Changes to a minibinder against a DUF2203 domain-containing protein

The target is a DUF2203 domain-containing protein from a Chloroflexota bacterium.

Target sequence: MKTFSLDEANALLPQIEELLDELSSARDQLGNMGAKLESLIQRANGNGGNKAGSEYAMVLQSFNAHLSFFQDIGCELKDLDQGLVDFPAYRDGKLIYLCWKRGEDQVRYWHDLDSGYGGRRPL

Starting binder, 68 residues, the initial reference: SRKERAVENYLKEKRLVLKLLKAEGKEELMESAIKNTAKIVLFMLKDPKLYKKFKEKAEKIKEEVLNE

Folding the sequences together gives this model.
Amino acid sequence: MKTFSLDEANALLPQIEELLDELSSARDQLGNMGAKLESLIQRANGNGGNKAGSEYAMVLQSFNAHLSFFQDIGCELKDLDQGLVDFPAYRDGKLIYLCWKRGEDQVRYWHDLDSGYGGRRPL
Amino acid sequence: SRKERAVENYLKEKRLVLKLLKAEGKEELMESAIKNTAKIVLFMLKDPKLYKKFKEKAEKIKEEVLNE
């Protein structure tokens, strides 16, 4: 398991903010396409060359590529809607999460592995 | 439950997407479409039982669509 210093976590926040935007955009795009799927199936035989399924699959793959980036970095996206991200870290020799929520200008909180956002405490 | 309803909605969407992929001659994309959605189900719902249920039902849907 990769762990982070406070400085390492803070340095990643600009990239994490961009990732959250990309994930939210892809999720919205999938929702919009999903709402049209029945109509698109009814029209597919009439137009030929419809690529809606392929396009949906491509956006889905992109969403998963961005999700996988959190795994590759080693931080954890806990909630996309709230923008909650945890960073494994050591505090006094104990494994904990540094905790950041979108809207906060830097990482200022931590919590135990089991307590989550609701149990977070100031550093 | 809300999470169970979400899984049923994902399955409904997957049936439609798989039908479109078949009509487009892109059957080779069906498996990845299911796997990618399963990863989202696991992430969004954080429920291993619902993730497993989604995978099992989505594979049955793929077989049904291929046999149409």

All structures and binding effects described here are computed, and none is measured.

The first design combines E24H and F43V and is one to drop, as it is predicted to bind much worse. In the reference, E24 on binder helix 1 hydrogen-bonds to the target's A52, G53 and S54 backbone and to the S54 side chain, while F43 on helix 2 rests against target L67 and L77. Histidine is a poor mimic of a carboxylate and valine has less reach than phenylalanine, so either could matter. The variant cannot be placed reliably on the target.

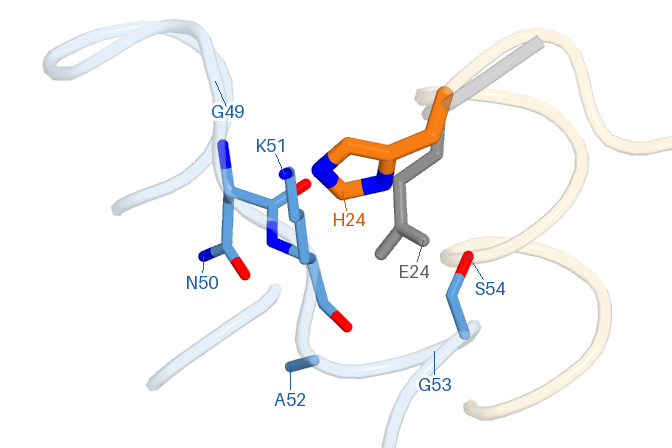
E24H overlaid on the reference pose near target N50 to S54, with the old side chain gray, the new one orange and target residues blue. Each close-up shows one of several predicted models, with close polar atoms joined by dashes; only those that persist from model to model count as bonds in the text.

For E13Y with N36H, the predicted effect on binding is strongly unfavorable. Binder E13 touches target L37 and hydrogen-bonds to Y56, while binder N36 lies against target L60 and hydrogen-bonds to N64. Rigid rings may fit these sites poorly, but no dependable complex emerges to show it.

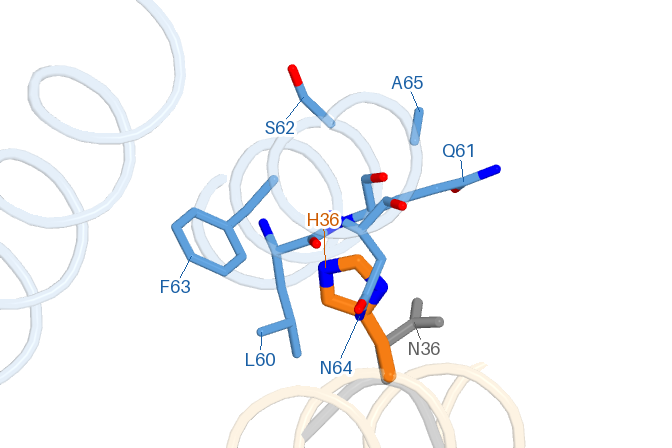
N36H overlaid on the reference pose beside target L60, Q61 and N64.

It seems that N36S with K39A, placed in the reference, is very unfavorable to predicted binding. Both original residues meet target N64 from helix 2, and shortening them together plausibly leaves it poorly covered. The binding mode becomes uncertain.

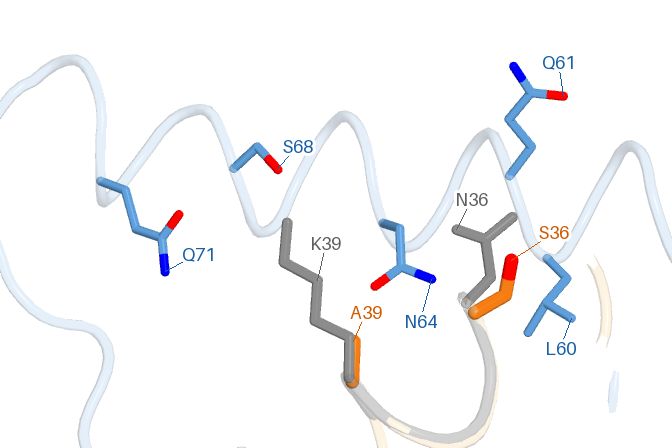
N36S and K39A overlaid on the reference pose near target L60, N64 and S68.

With E24L and T37A, the modelled grip is far looser than before. Binder T37 only grazes target L60, whereas leucine at 24 cannot accept the hydrogen bonds that glutamate takes from target A52 to S54. E24L is the likelier cause, though it is not isolated and the variant has no trustworthy placement.

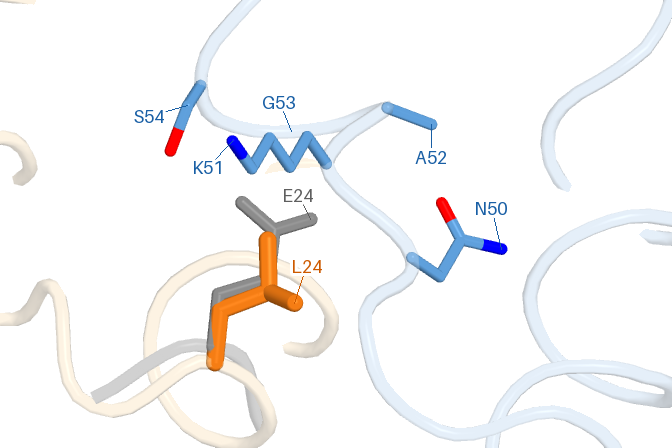
E24L overlaid on the reference pose beside target N50 to S54.

The K14M and A23L variant is a keeper, predicted to bind better, and becomes the reference. On helix 1, M14 gives up the lysine's hydrogen bond to target Y56 and makes no lasting contact, so that bond appears dispensable. L23 brushes target A44 and G46, where alanine had no steady partner. A little extra nonpolar cover may help, but such light contact does not fully explain the gain.

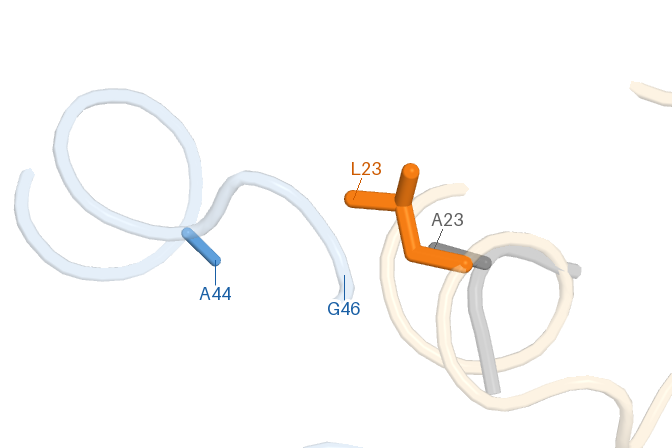
A23L beside target A44 and G46.

The prediction for K26N with F43K rates their effect on binding as strongly unfavorable. In a binder loop, N26 turns a faint contact with target S54 into a hydrogen bond. K43 still touches target L67 and hydrogen-bonds to S68, but loses the ring's contacts with L77 and L80, and the binder shifts. The new polar bonds probably cannot make up for uncovering a hydrophobic patch.

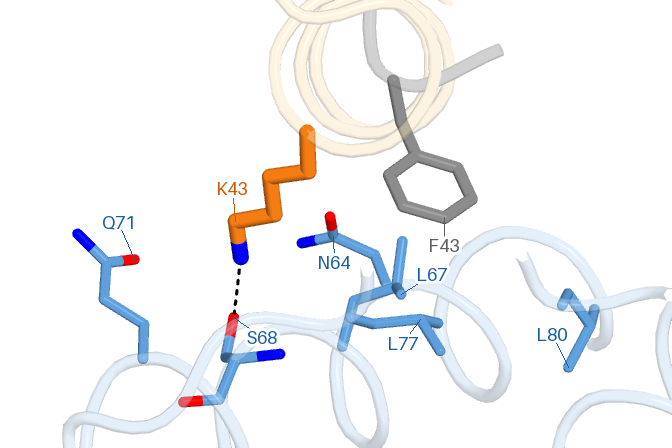
F43K among target L67, S68, L77 and L80.

Introducing L16M and L23V seems inconsequential for predicted binding, and the reference stands. Binder M16 covers target L37, E38 and I41 as leucine does, and V23 settles against target A44, while binder F43 loses touch with target L80. Both positions appear to accept another medium-sized nonpolar side chain.

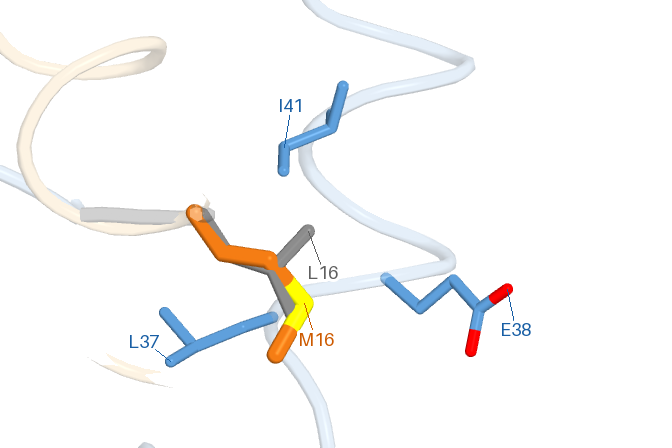
L16M against target L37, E38 and I41.

The E13S and L23Y variant's grip is computed to be much looser. Serine is probably too short to keep binder E13's hydrogen bond to target Y56, and tyrosine may be too bulky beside target A44 and G46. Neither explanation can be checked, because the complex is poorly defined.

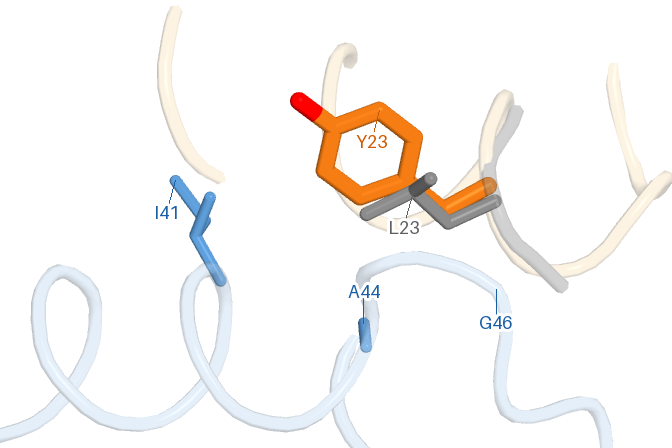
L23Y near target I41, A44 and G46.

The design carrying L16Q and L20D is one to drop, with far weaker binding expected and no reliable placement. Both leucines cover target I41, with binder L16 also reaching L37 and E38, and binder L20 reaching G53. An amide and a carboxylate would be costly to bury against this largely nonpolar surface.

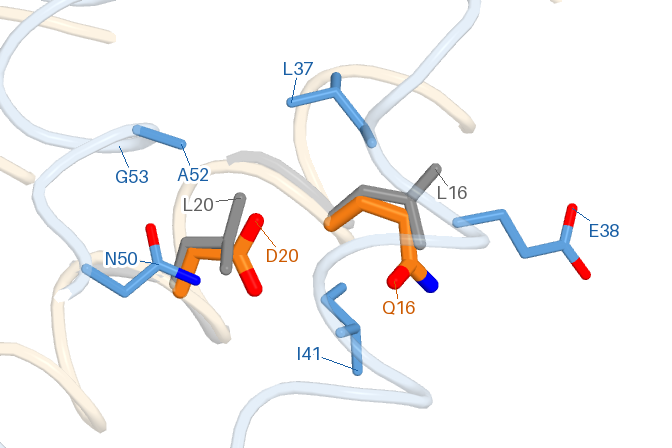
L20D and L16Q overlaid on the reference pose near target L37, I41 and G53.

For L16H with L21Y, the computed effect on binding is strongly unfavorable. Histidine brings a polar ring to the site at target L37 and I41, and tyrosine needs more room than binder L21 takes up against target G53. Either could interfere, and the variant's position on the target is unresolved.

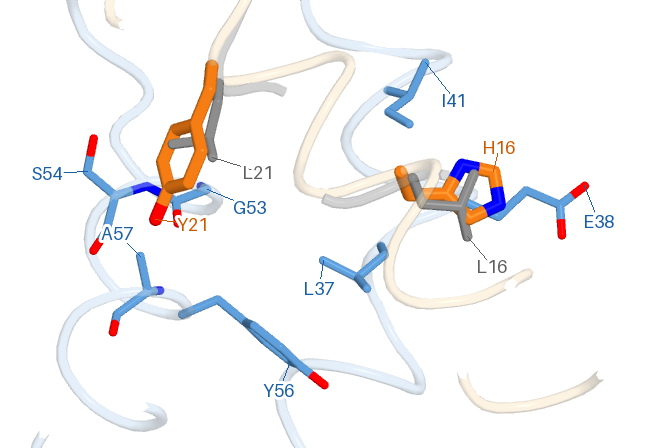
L16H and L21Y overlaid on the reference pose near target L37, I41, G53 and A57.

It seems that N36A with K39R is unfavorable to predicted binding. Binder A36 keeps the contact with target L60 and the main-chain hydrogen bond to N64. R39 extends beyond the lysine's contact with N64, touching target L67 and hydrogen-bonding to the N64 backbone, S68 and Q71. Binder S32 gains a main-chain bond to target Q61, while binder F43 leaves target L80. The contacts do not readily explain the decline, though exposed hydrogen bonds often add little because water competes for them.

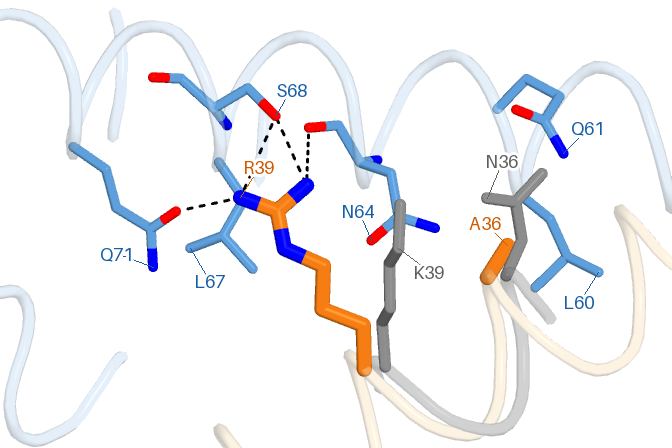
K39R and N36A near target L60, N64, L67, S68 and Q71.

With E13D and L42A, the predicted grip is tighter than before, and this design becomes the reference, retaining K14M and A23L. Binder D13 lies against target L37 in place of the glutamate's hydrogen bond to Y56, while position 42 has no steady target contact as either residue. Elsewhere, binder L20 reaches target A52, binder I40 reaches target L60, and the N36 side chain hydrogen-bonds to target N64. Both helices may be seating more closely, but the credit cannot be divided between the changes.

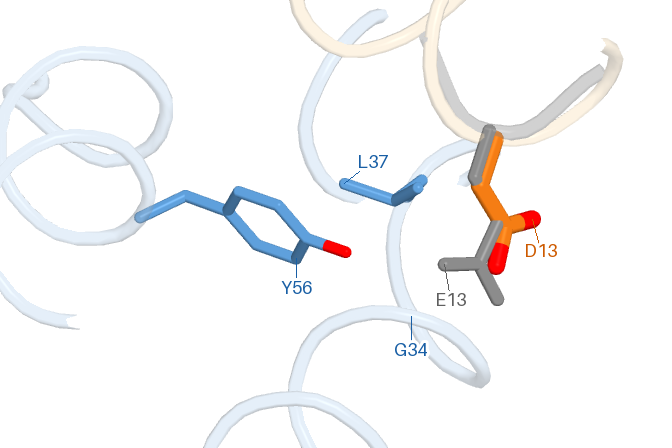
E13D near target G34, L37 and Y56.

The L23F and A33D variant is one to drop, predicted to bind much worse. In the reference, binder L23 skims target A44 and G48, and binder A33 skims target A57 and L60. A ring may crowd the first site, as suspected for tyrosine, and aspartate would put a charge by nonpolar residues at the second. No convincing complex is obtained.

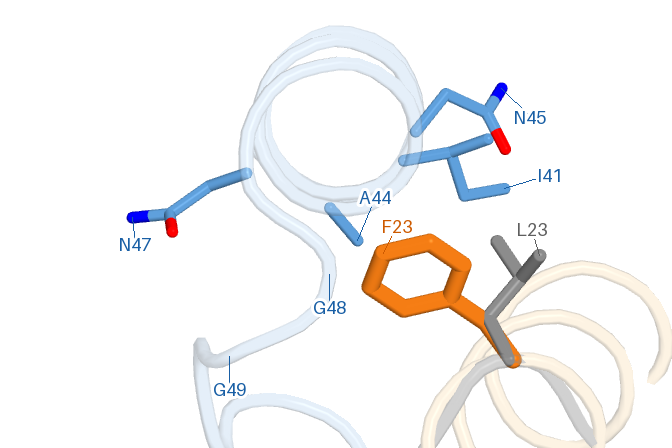
L23F overlaid on the reference pose near target I41, A44 and G48.

The prediction for L23K with F43K marks their effect on binding as strongly unfavorable, and leaves the placement in doubt. Binder F43 now contacts target F63 as well as L67, L77 and L80, an unwelcoming setting for a charge. Since F43K also features in an earlier large decline, this design says little about lysine at 23.

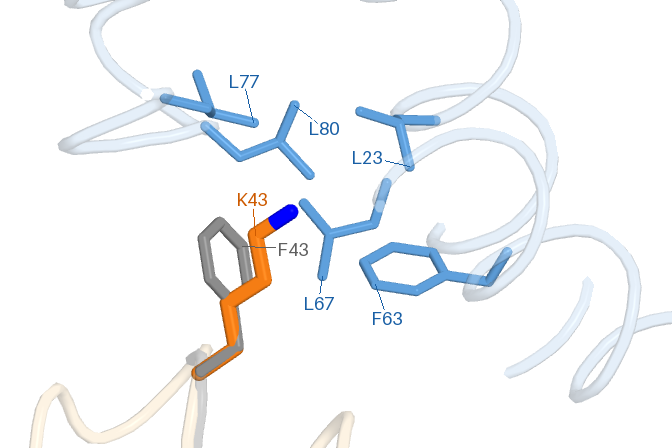
F43K overlaid on the reference pose among target F63, L67, L77 and L80.

Placed in the reference, I40G with F43K appears highly unfavorable to predicted binding. Glycine removes the side chain that covers target L60 and F63 and tends to destabilize helices, while lysine again replaces the ring. Helix 2 presumably loses much of its hydrophobic footing, and no clear binding mode remains.

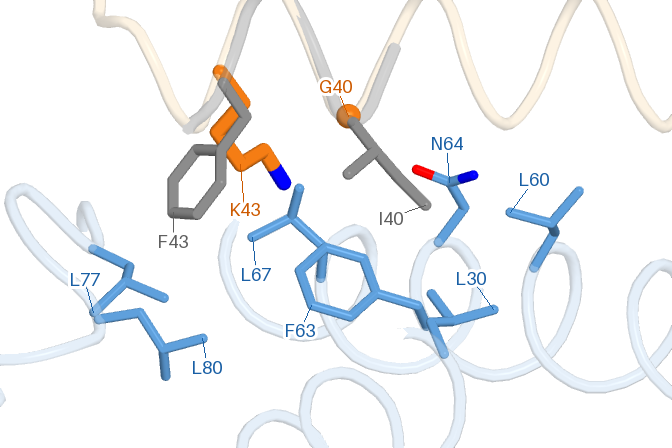
F43K and I40G overlaid on the reference pose near target L60, F63, L67, L77 and L80.

The L16I and N36E variant's modelled grip is about as tight as before, so neither change is carried forward. Binder I16 preserves the contacts with target L37, E38 and I41. E36 keeps the L60 contact and the hydrogen bonding to N64, and leans on target Q61. Binder K19 and L20 lose contact with target I41 and A52, respectively. The replacements seem to do much the same jobs as the originals.

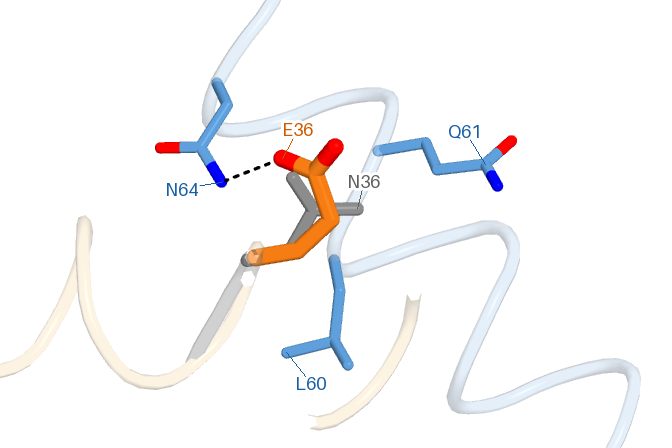
N36E beside target L60, Q61 and N64.

The design with K19R and L21F is one to drop, as it is predicted to bind worse. Binder R19 touches target I41 as lysine does, and F21 adds target A57 to the contact with G53. However, binder E24 no longer rests against G53, suggesting that the larger ring may disturb its neighbor's fit.

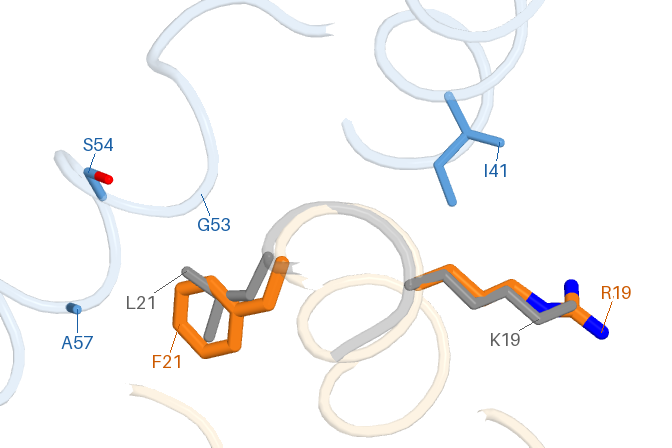
L21F and K19R near target I41, G53, S54 and A57.

For D13M with V17T, the predicted effect on binding is unfavorable. Binder M13 touches target G34 as well as L37, while T17 keeps the valine's contact with target Y56 but loses L37. Binder L20 trades target A52 for L37, and binder K12 gains a salt bridge to target E38. Replacing a methyl with a hydroxyl at 17 may cost more than these additions return, although D13M could also contribute.

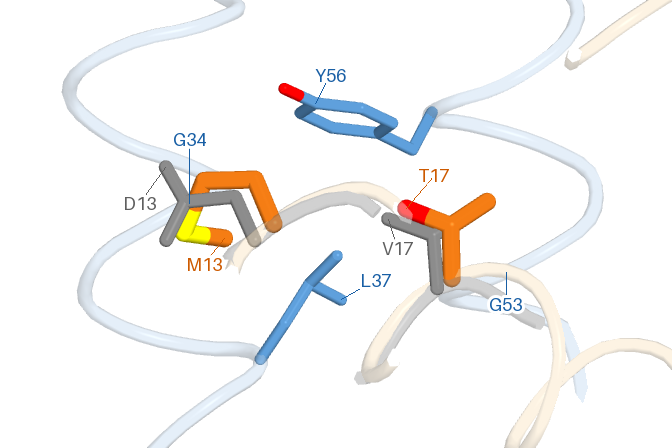
D13M and V17T near target G34, L37 and Y56.

The best design overall carries E13D, K14M, A23L and L42A. Its modelled interface is confident, and it is predicted to bind far better than the starting binder.

Final sequence: SRKERAVENYLKDMRLVLKLLKLEGKEELMESAIKNTAKIVAFMLKDPKLYKKFKEKAEKIKEEVLNE

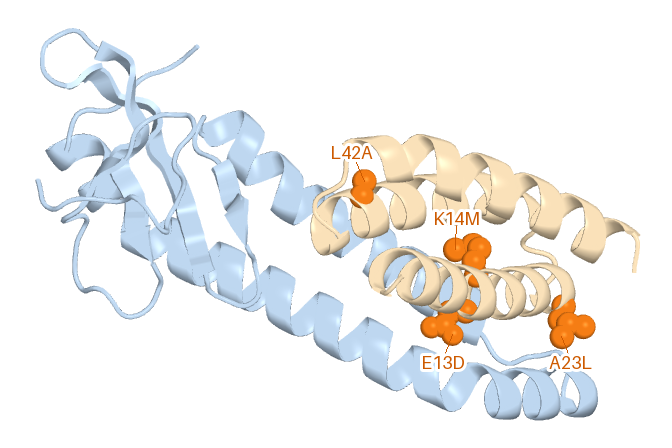
The final complex, with the target pale blue, the binder pale orange and side chains that differ from the start as orange spheres.

The predictions favor a binder that covers two largely nonpolar patches and holds polar anchors beside them. On helix 1, binder positions 16, 17, 20 and 21 suit aliphatic side chains facing target L37, I41, G53 and Y56, with methionine or isoleucine tolerated at 16. Leucine or valine fits at 23, and aspartate at 13 accompanies the best result. Binder E24 supplies a carboxylate for the target's A52 to S54 backbone. On helix 2, I40 and F43 cover target L60, F63, L67, L77 and L80, while asparagine or glutamate at 36 hydrogen-bonds to target N64. Binder K19 and K39 flank the patches, and loop residue K46 forms a salt bridge with target D79.

Because every change is tried with a partner, the cautions are inferences. The predictions disfavor polar or charged replacements at binder positions 16, 17, 20, 33 and 43, aromatic rings at 13, 21 and 23, loss of the carboxylate at 24, and small side chains at 36 or 40. They also give no assurance that extra polar contacts at the rim will improve binding.